Mutating a minibinder against an SCP-like extracellular protein

The target is an SCP-like extracellular protein from Flavobacteriaceae, or possibly one domain of it: MLKKLTYVLLVLITSIVFSCSKDNLEDEINLMSNAELENNLFIQVNSHRESLGLQPLKTSTIAKKYATSHSEYMANTKDLSHANFEERAKAIANETGANYIAENIASSYTSAQETLQSWLQSEGHKANLEGDYTHTGISVMHKQNGDYYYTQLFYK

The starting minibinder: MTKEEAVKQLKKALEFILEQEELGNKVGIPVVVYDEDGNEVDVSLEELLEEEFEQEYDEDKDEPYYKSKDGKYKVYPHNSAKPPDEDK

Predicted starting complex, target first:
């Protein structure tokens, strides 16, 4: 009787913890960052800027935080858009004092080189990449087996 | 996001850019505007904000865009840098 009660209690506890942890873990597991793509894109963006005689961008944990929140939004919803950009820009301005803020987004590319080349073929994205900014943050997020979503924020 | 909410988000973004320009700030998100003939045009934010938009879908580009109800403008507010379809 005690062994049966212990087994039933362990199964119930495991089921509750597994269910709650599984739901929370599935949310966290379903959203993954890709630090290799983030770092490669940062290096290639700065290599491009330096080739034009522009100052390289410095990394910003503040811009990275907001780029991550937006890449998470896009990966969760499959909404490739600048939705809520006003809120991100105001938050960066409030935390850094920045007056100049820009954002580039992309989806589905699996290499930093392809993403950069696609942005450079778009005048609006190219203007941001070559703009008079000092700091940047890049985030690449995806669901397991999902497309990659890129956000790069720039500020001065 | 519904089509109506997407139009509200476009309008919010354009209003925010205009407000920041009036404060002497600069905000950069890529926005491309075409006229009814498909030519890229340089249109003021004030003029765009006077328009009523509806969201439409561009099947060839596989992306949404915003068409003014009077037909004067099409706005592509991202870019959505995505790979082209493999079957092309």
């Amino acid at each position: 009787m005690l062994k049966k009660l212990t087994y039933v209690l362990l199964v119930l506890i495991t089921s509750i913890v597994f269910s709650c942890s599984k739901d929370n873990l599935e949310d966290e597991i379903n959203l993954m960052s890709n630090a290799e793509l983030e770092n490669n894109l940062f290096i290639q963006v700065n290599s491009h800027r330096e080739s034009l005689g522009l100052q390289p961008l410095k990394t910003s944990t503040i811009a990275k935080k907001y780029a991550t929140s937006h890449s998470e939004y896009m990966a969760n919803t499959k909404d490739l858009s600048h939705a809520n950009f006003e809120e991100r820009a105001k938050a960066i301005a409030n935390e850094t004092g920045a007056n100049y803020i820009a954002e580039n987004i992309a989806s589905s590319y699996t290499s930093a080189q392809e993403t950069l080349q696609s942005w450079l073929q778009s005048e609006g994205h190219k203007a941001n990449l070559e703009g008079d900014y000092t700091h940047t943050g890049i985030s690449v997020m995806h669901k397991q087996n999902g497309d990659y979503y890129y956000t790069q924020l720039f500020y001065k | 996001m519904t089509k109506e909410e997407a139009v509200k988000q476009l309008k919010k973004a354009l209003e925010f850019i205009l407000e920041q320009e009036e404060l002497g700030n600069k905000v950069g998100i890529p926005v491309v505007v075409y006229d009814e003939d498909g030519n890229e045009v340089d249109v003021s934010l004030e003029e765009l904000l006077e328009e009523e938009f509806e969201q439409e879908y561009d099947e060839d580009k596989d992306e949404p865009y915003y068409k003014s109800k009077d037909g004067k403008y099409k706005v592509y507010p991202h870019n959505s840098a995505k790979p082209p379809d493999e079957d092309k």

All structures here are computer models, and all binding effects are predicted from them, not measured.

Q: The first step mutates binder lysine 12 to asparagine. The lysine, in the first helix, grazes target Glu86. How does this affect binding strength?

A: Predicted strength is about the same, so the starting design remains the template for the next step. Asn12 makes no steady contact and the pose shifts, suggesting that the glancing contact contributes little.

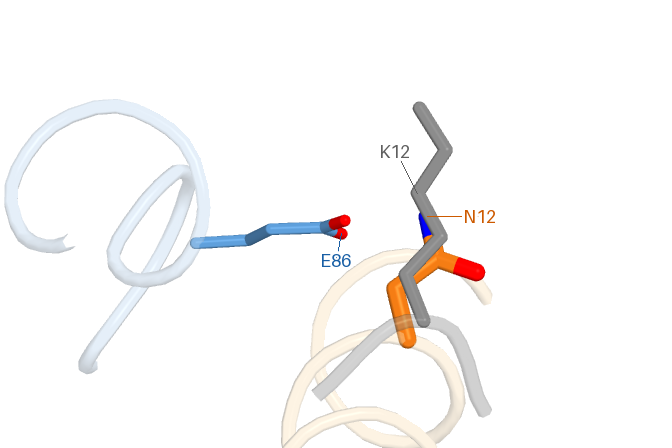
Lysine 12 to asparagine beside target Glu86, with the old side chain gray, the new one orange and the target blue. Only one of the repeated predictions is pictured each time, with dashes for its possible hydrogen bonds; the text follows the consensus of the predictions, so the two can differ.

Q: Binder glutamine 9, in the same helix, brushes target Ala83, while loop alanine 81 rests on target Ala106 and pairs backbones with Ser107. Should I prioritize glutamine 9 to asparagine with alanine 81 to serine?

A: Yes, predicted binding rises, and this becomes the template. Asn9 has no steady partner, and binder Ser81 only skims target Leu80, Ser107 and Tyr109. The contacts do not explain the gain.

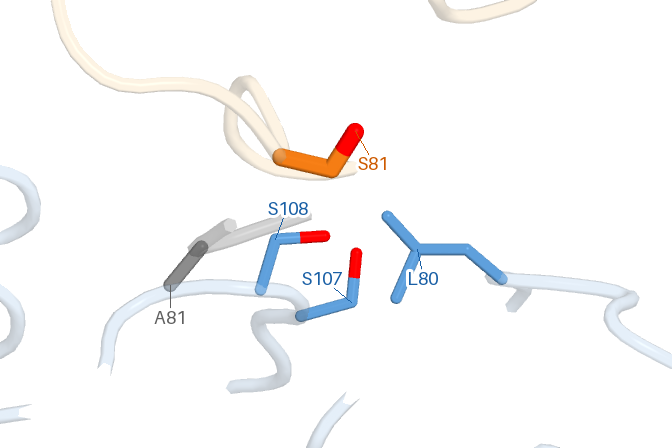
Alanine 81 to serine near target Leu80, Ser107 and Ser108, with the old binder overlaid on the new pose.

Q: Binder loop histidine 78 lightly touches target Leu80, Ser81, Ile105 and His125. Does histidine 78 to glutamate make a better, worse or equivalent binder?

A: A worse one, by prediction, so the template stays. Glu78 hydrogen-bonds to target Ser122 and the backbone of Glu123 and Gly124, while binder Asn79 loses its packing against target His125. The new bonds may not repay the cost of stripping water from a carboxylate in this template.

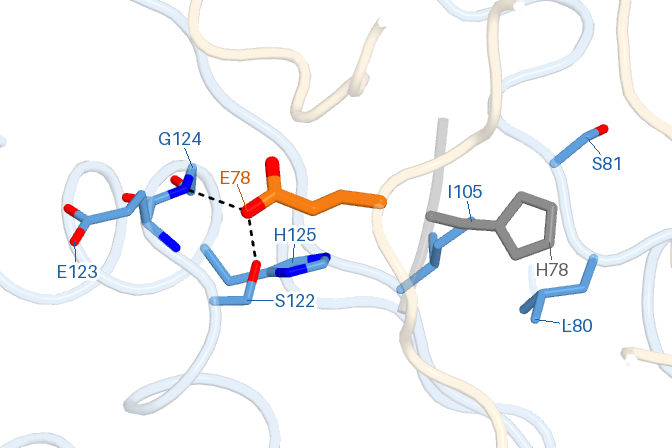
Histidine 78 to glutamate among target Leu80, Ser81, Ile105 and Ser122 through His125.

Q: In the binder's loops, asparagine 25 lies against target Asn99, and proline 30 against target Gly124 and His125. Binder strand proline 77 grazes target His82. Is the effect of asparagine 25 to methionine, proline 30 to lysine and proline 77 to asparagine positive, negative or null?

A: Strongly negative for predicted affinity, and none is kept. The variant cannot be placed reliably on the target. Removing the prolines may loosen the backbone, but no mutation can be singled out.

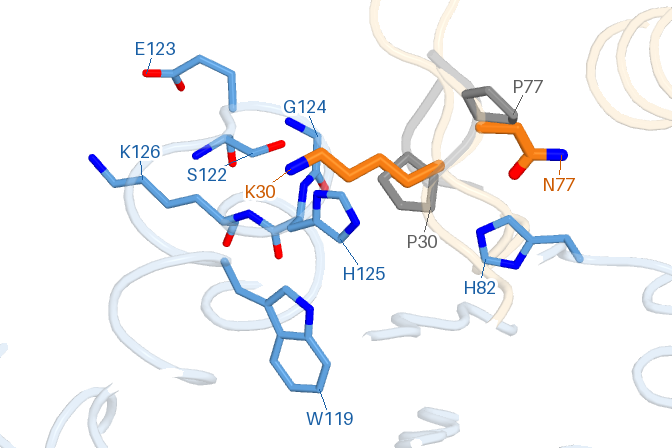
Proline 30 to lysine and proline 77 to asparagine, overlaid on the earlier pose near target His82, Gly124 and His125.

Q: This step combines asparagine 9 to glutamine, phenylalanine 16 to tyrosine and histidine 78 to glutamate. The binder's asparagine has no steady partner, its helical phenylalanine covers target Phe85, Glu86, Ala89 and Lys90, and its histidine makes the light contacts described above. What happens to binding strength?

A: Predicted strength increases, and all three enter the template. Gln9 meets target Ala83 and hydrogen-bonds to the Asn84 backbone, Tyr16 keeps the old ring's partners except Phe85, and Glu78 bonds to target Ser122 and Gly124. Binder Ser80 also engages target Ala106, Ser107 and Ser118. Since Glu78 alone fares worse, the gain probably depends on its companions or on the combination.

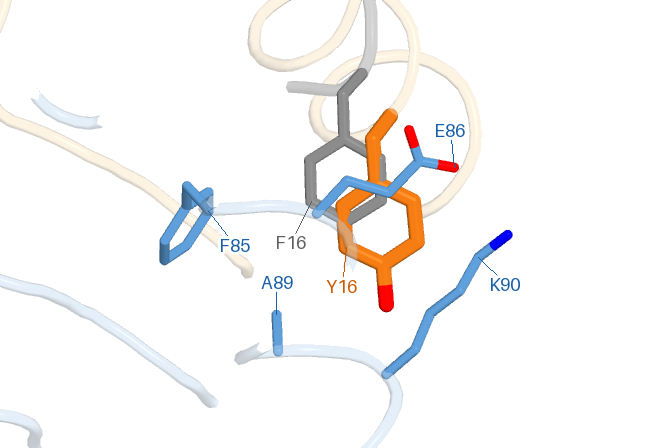
Phenylalanine 16 to tyrosine beside target Phe85, Glu86, Ala89 and Lys90.

Q: Binder Glu78 bonds to target Ser122 and Gly124, and binder Ser81 now bonds to target Ser107 and Tyr109. Is glutamate 78 to tyrosine with serine 81 to tyrosine worth prioritizing?

A: No, computed binding falls sharply. Tyr78 lies against target Leu80, Ser81 and Ile105, and Tyr81 against target Tyr109. The pose shifts, and binder Ser80 and Lys82 lose their backbone pairing with target Ser107. The bulky rings may push the loop out of register.

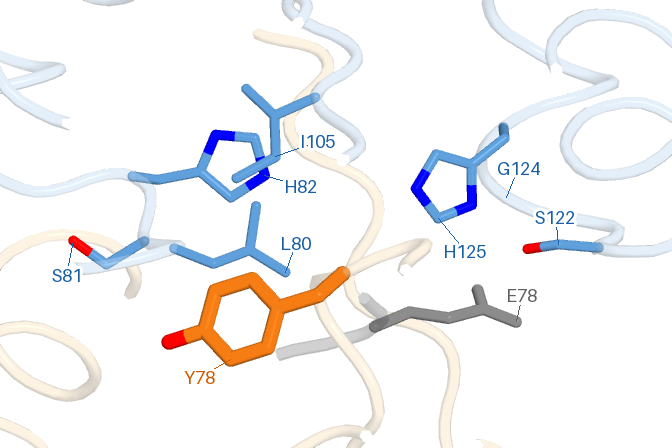
Glutamate 78 to tyrosine among target Leu80, Ser81, Ile105, Ser122 and His125.

Q: Binder Gln9 contacts target Ala83 and Asn84, while binder Lys12 brushes target Glu86. Is the design better, worse or equivalent with glutamine 9 to glutamate and lysine 12 to tyrosine?

A: It is predicted to be a far worse binder. The contacts are essentially unchanged and do not explain this. One possibility is that the more negative helix is repelled by target Glu86 and Glu87.

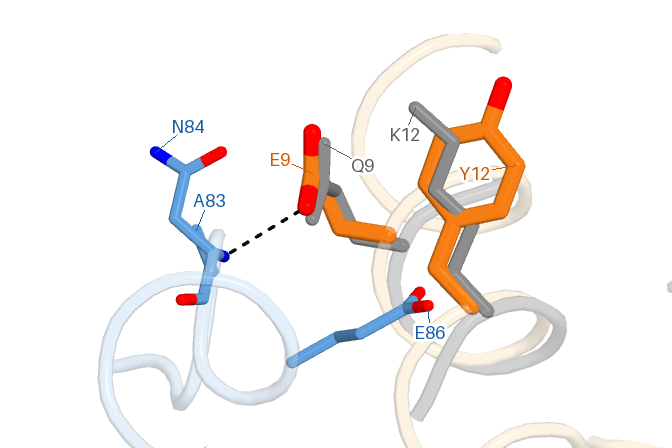
Glutamine 9 to glutamate and lysine 12 to tyrosine near target Ala83, Asn84 and Glu86.

Q: Binder Glu78 bonds to target Ser122 and Gly124, while binder Ser80 touches target Ala106 and bonds to Ser107 and Ser118. Which way do glutamate 78 to isoleucine and serine 80 to threonine move affinity, if at all?

A: The modelled effect is negative. Ile78 contacts target His125 but cannot form glutamate's side-chain bonds. Thr80 keeps the backbone pairing and leans on target Ser118 and Trp119 without the Ser118 hydrogen bond. Packing seems a poor substitute for these polar contacts.

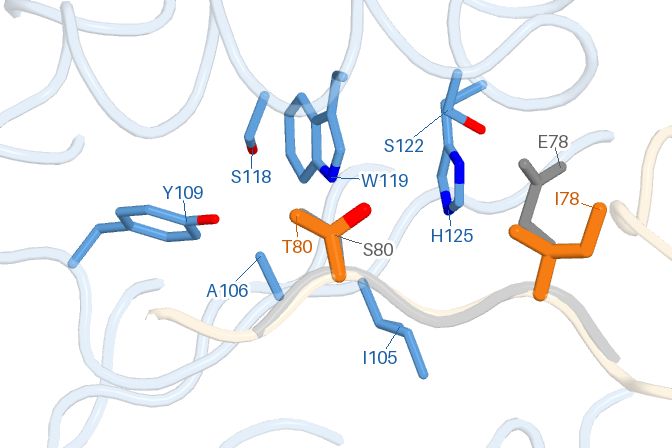
Serine 80 to threonine and glutamate 78 to isoleucine near target Ala106, Ser118, Trp119, Ser122 and His125.

Q: Binder strand residue Lys26 pairs backbones with target Asn99 and Ile101 and rests on Tyr100, while binder Glu78 and Ser81 bond to the target's loops. How do lysine 26 to isoleucine, glutamate 78 to aspartate and serine 81 to phenylalanine affect binding strength?

A: Predicted strength decreases greatly, and no trustworthy pose emerges. Aspartate may be too short for glutamate's bonds, and a ring at 81 again accompanies a large loss, though the causes cannot be separated.

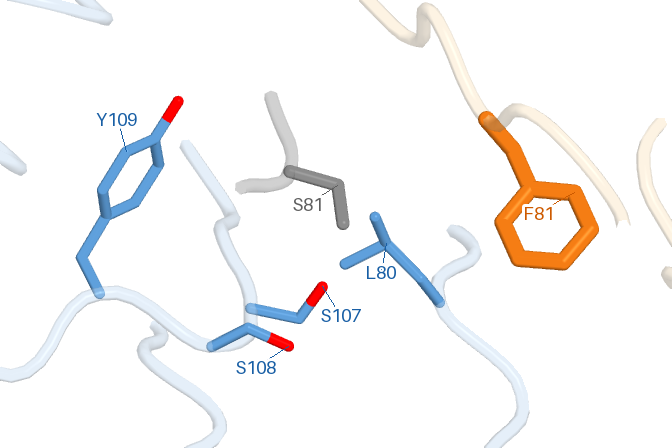
Serine 81 to phenylalanine, overlaid on the earlier pose near target Leu80, Ser107, Ser108 and Tyr109.

Q: Binder loop residue Asn79 touches target Leu80. Its neighbor Lys82 pairs backbones with target Ser107, lies along Ser108 and Tyr109, and forms a salt bridge with Glu114. Should asparagine 79 to alanine with lysine 82 to methionine get priority?

A: No, expected binding falls. Ala79 contacts target Leu80 and Ile105, and Met82 still lies along target Ser108 and Tyr109. The salt bridge and that residue's Ser107 pairing disappear, which plausibly accounts for the loss.

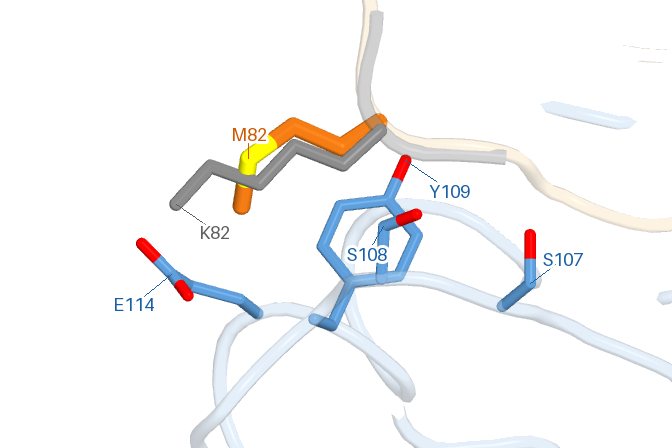
Lysine 82 to methionine beside target Ser107, Ser108, Tyr109 and Glu114.

Q: Binder strand residue Val27 sits against target Phe85, and binder Asn79 and Lys82 have the same partners as before. Do valine 27 to phenylalanine, asparagine 79 to methionine and lysine 82 to aspartate give a better, worse or equivalent binder?

A: A worse binder is predicted. Phe27 spreads over target Phe85, Ala89 and Asn99 through Ile101, and Met79 reaches target Leu80 and Ile105, but Asp82 retains only target Tyr109. Reversing the charge that paired with target Glu114 may outweigh the added packing.

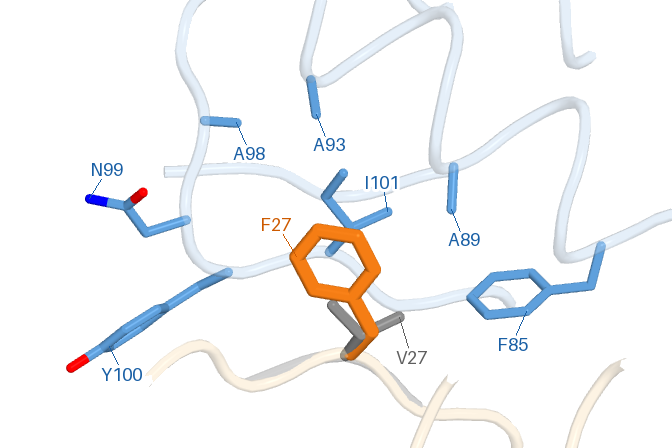
Valine 27 to phenylalanine among target Phe85, Ala89, Asn99, Tyr100 and Ile101.

Q: Binder loop residue Ile29 nestles against target His82 and Phe85, while binder Ser80 and Lys82 pair with target Ser107. Is the effect of isoleucine 29 to asparagine, serine 80 to phenylalanine and lysine 82 to isoleucine positive, negative or null?

A: Strongly negative for computed affinity, with no dependable placement on the target. Lost hydrophobic packing, crowding at position 80 and the missing positive charge could each contribute.

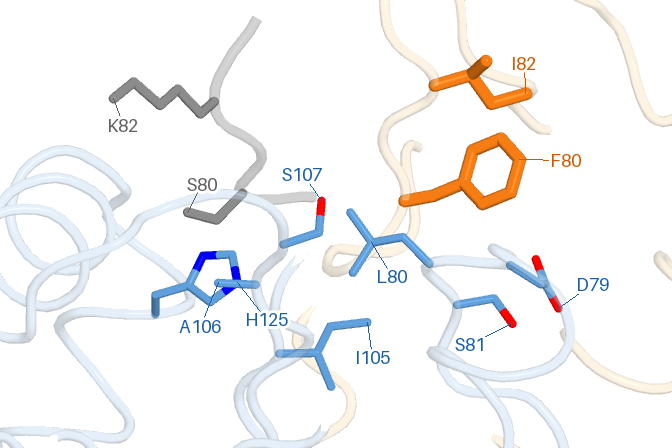
Serine 80 to phenylalanine and lysine 82 to isoleucine, overlaid on the earlier pose near target Leu80, Ile105, Ala106 and Ser107.

Q: Binder Pro77 has no steady target contact in the current template. What does proline 77 to phenylalanine do to binding strength?

A: Predicted strength increases greatly, and this becomes the template. Phe77 packs against target His82, probably covering surface that proline cannot reach. Elsewhere, binder Lys12 and Gly28 gain hydrogen bonds to target Asn84 and Asn128 respectively, and binder Tyr16 meets target Phe85.

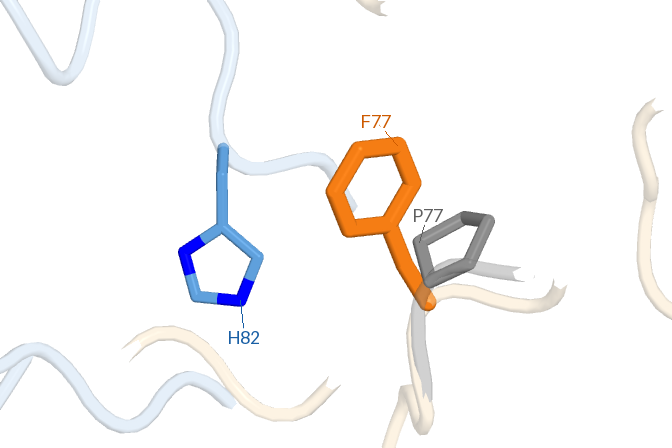
Proline 77 to phenylalanine beside target His82.

Q: Binder Asn25 rests on target Asn99, and binder Glu78 bonds to target Ser122, Gly124 and His125. Should I favor asparagine 25 to glutamate with glutamate 78 to asparagine?

A: No, modelled binding falls steeply. Glu25 touches target Asn99 and Tyr100, but binder Lys26 loses its backbone bond to Asn99. Asn78 keeps target Ser122 and His125 but drops Gly124, and binder Lys12 releases target Asn84. These scattered losses may add up.

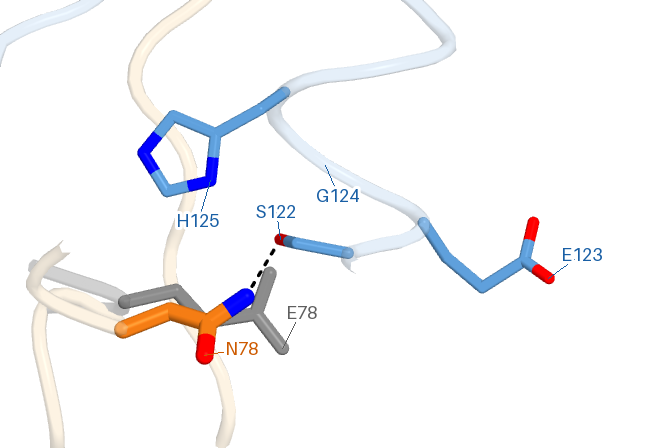
Glutamate 78 to asparagine beside target Ser122, Glu123, Gly124 and His125.

Q: Binder Gln9 bonds to target Asn84, binder Asn25 touches target Asn99, and binder Lys82 bridges to target Glu114. Are glutamine 9 to glutamate, asparagine 25 to lysine and lysine 82 to phenylalanine together better, worse or equivalent?

A: Far worse for predicted binding. Lys25 keeps its contact, but Glu9 only skims target Asn84, binder Lys12 loses its bond there, and Phe82 preserves lysine's contacts except the salt bridge. The missing polar interactions are a likely cause.

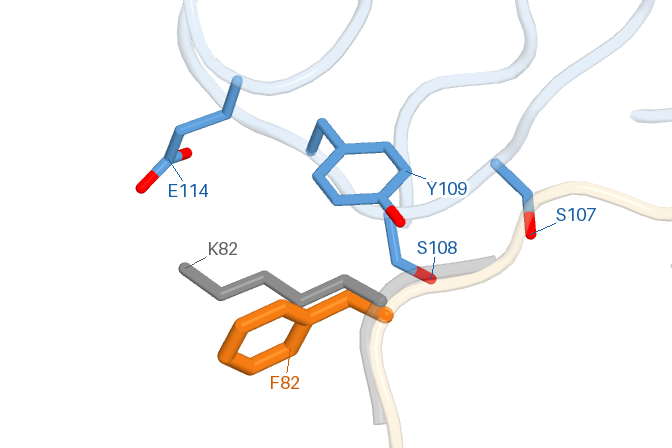
Lysine 82 to phenylalanine beside target Ser107, Ser108, Tyr109 and Glu114.

Q: Neither Leu23 in the binder's first helix nor Asp70 in one of its loops steadily touches the target. Do leucine 23 to lysine and aspartate 70 to serine have a positive, negative or null effect?

A: Roughly null for predicted affinity, and the template stays. Neither new residue finds a steady partner, which probably explains why.

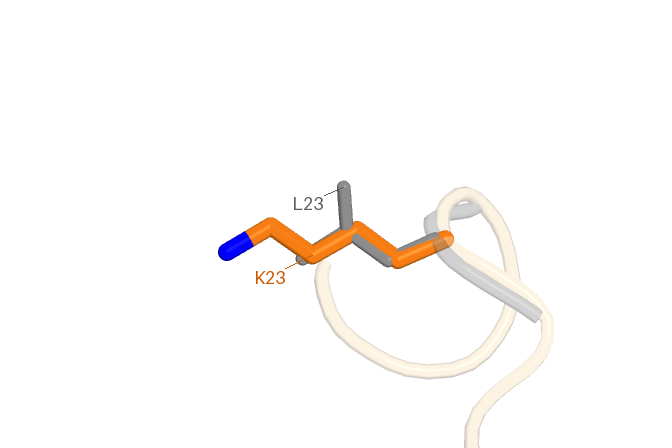
Leucine 23 to lysine, with no target residue close enough to draw.

The best design carries phenylalanine 16 to tyrosine, proline 77 to phenylalanine, histidine 78 to glutamate and alanine 81 to serine. It has a confidently modelled interface and is predicted to bind far better than the start: MTKEEAVKQLKKALEYILEQEELGNKVGIPVVVYDEDGNEVDVSLEELLEEEFEQEYDEDKDEPYYKSKDGKYKVYFENSSKPPDEDK

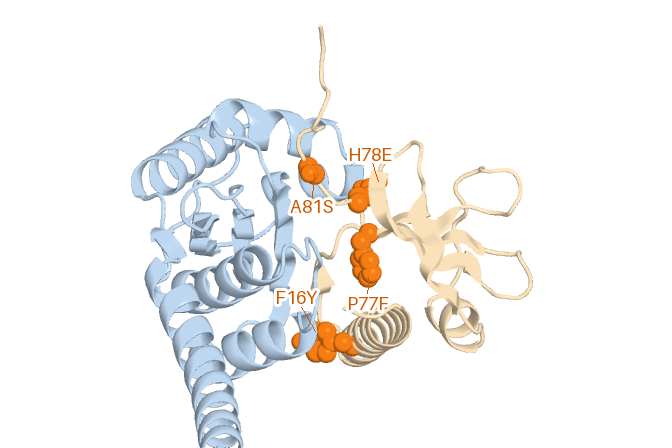
The final complex, with the target pale blue, the binder pale orange and the side chains that differ from the start as orange spheres.

The predictions favor a binder that pairs backbones with this target: binder Lys26 and Gly28 with target Asn99, Ile101 and Glu103, and binder Ser80 and Lys82 with target Ser107. Aromatic or aliphatic side chains at binder positions 16, 27, 29 and 77 cover the patch around target His82 and Phe85. Phenylalanine at 77 is the only gain traced to a single mutation.

The favored polar residues, judged mostly from combined mutations, are glutamine at binder position 9 facing target Asn84, small serines at 80 and 81, and lysine at 82 facing target Glu114. Glutamate at 78 bonds to the target's Ser122 loop, although it fares worse when introduced alone. The predictions argue against making the helix more negative near target Glu86, putting rings at 80 or 81, and trading the binder loop's hydrogen bonds or salt bridge for extra packing.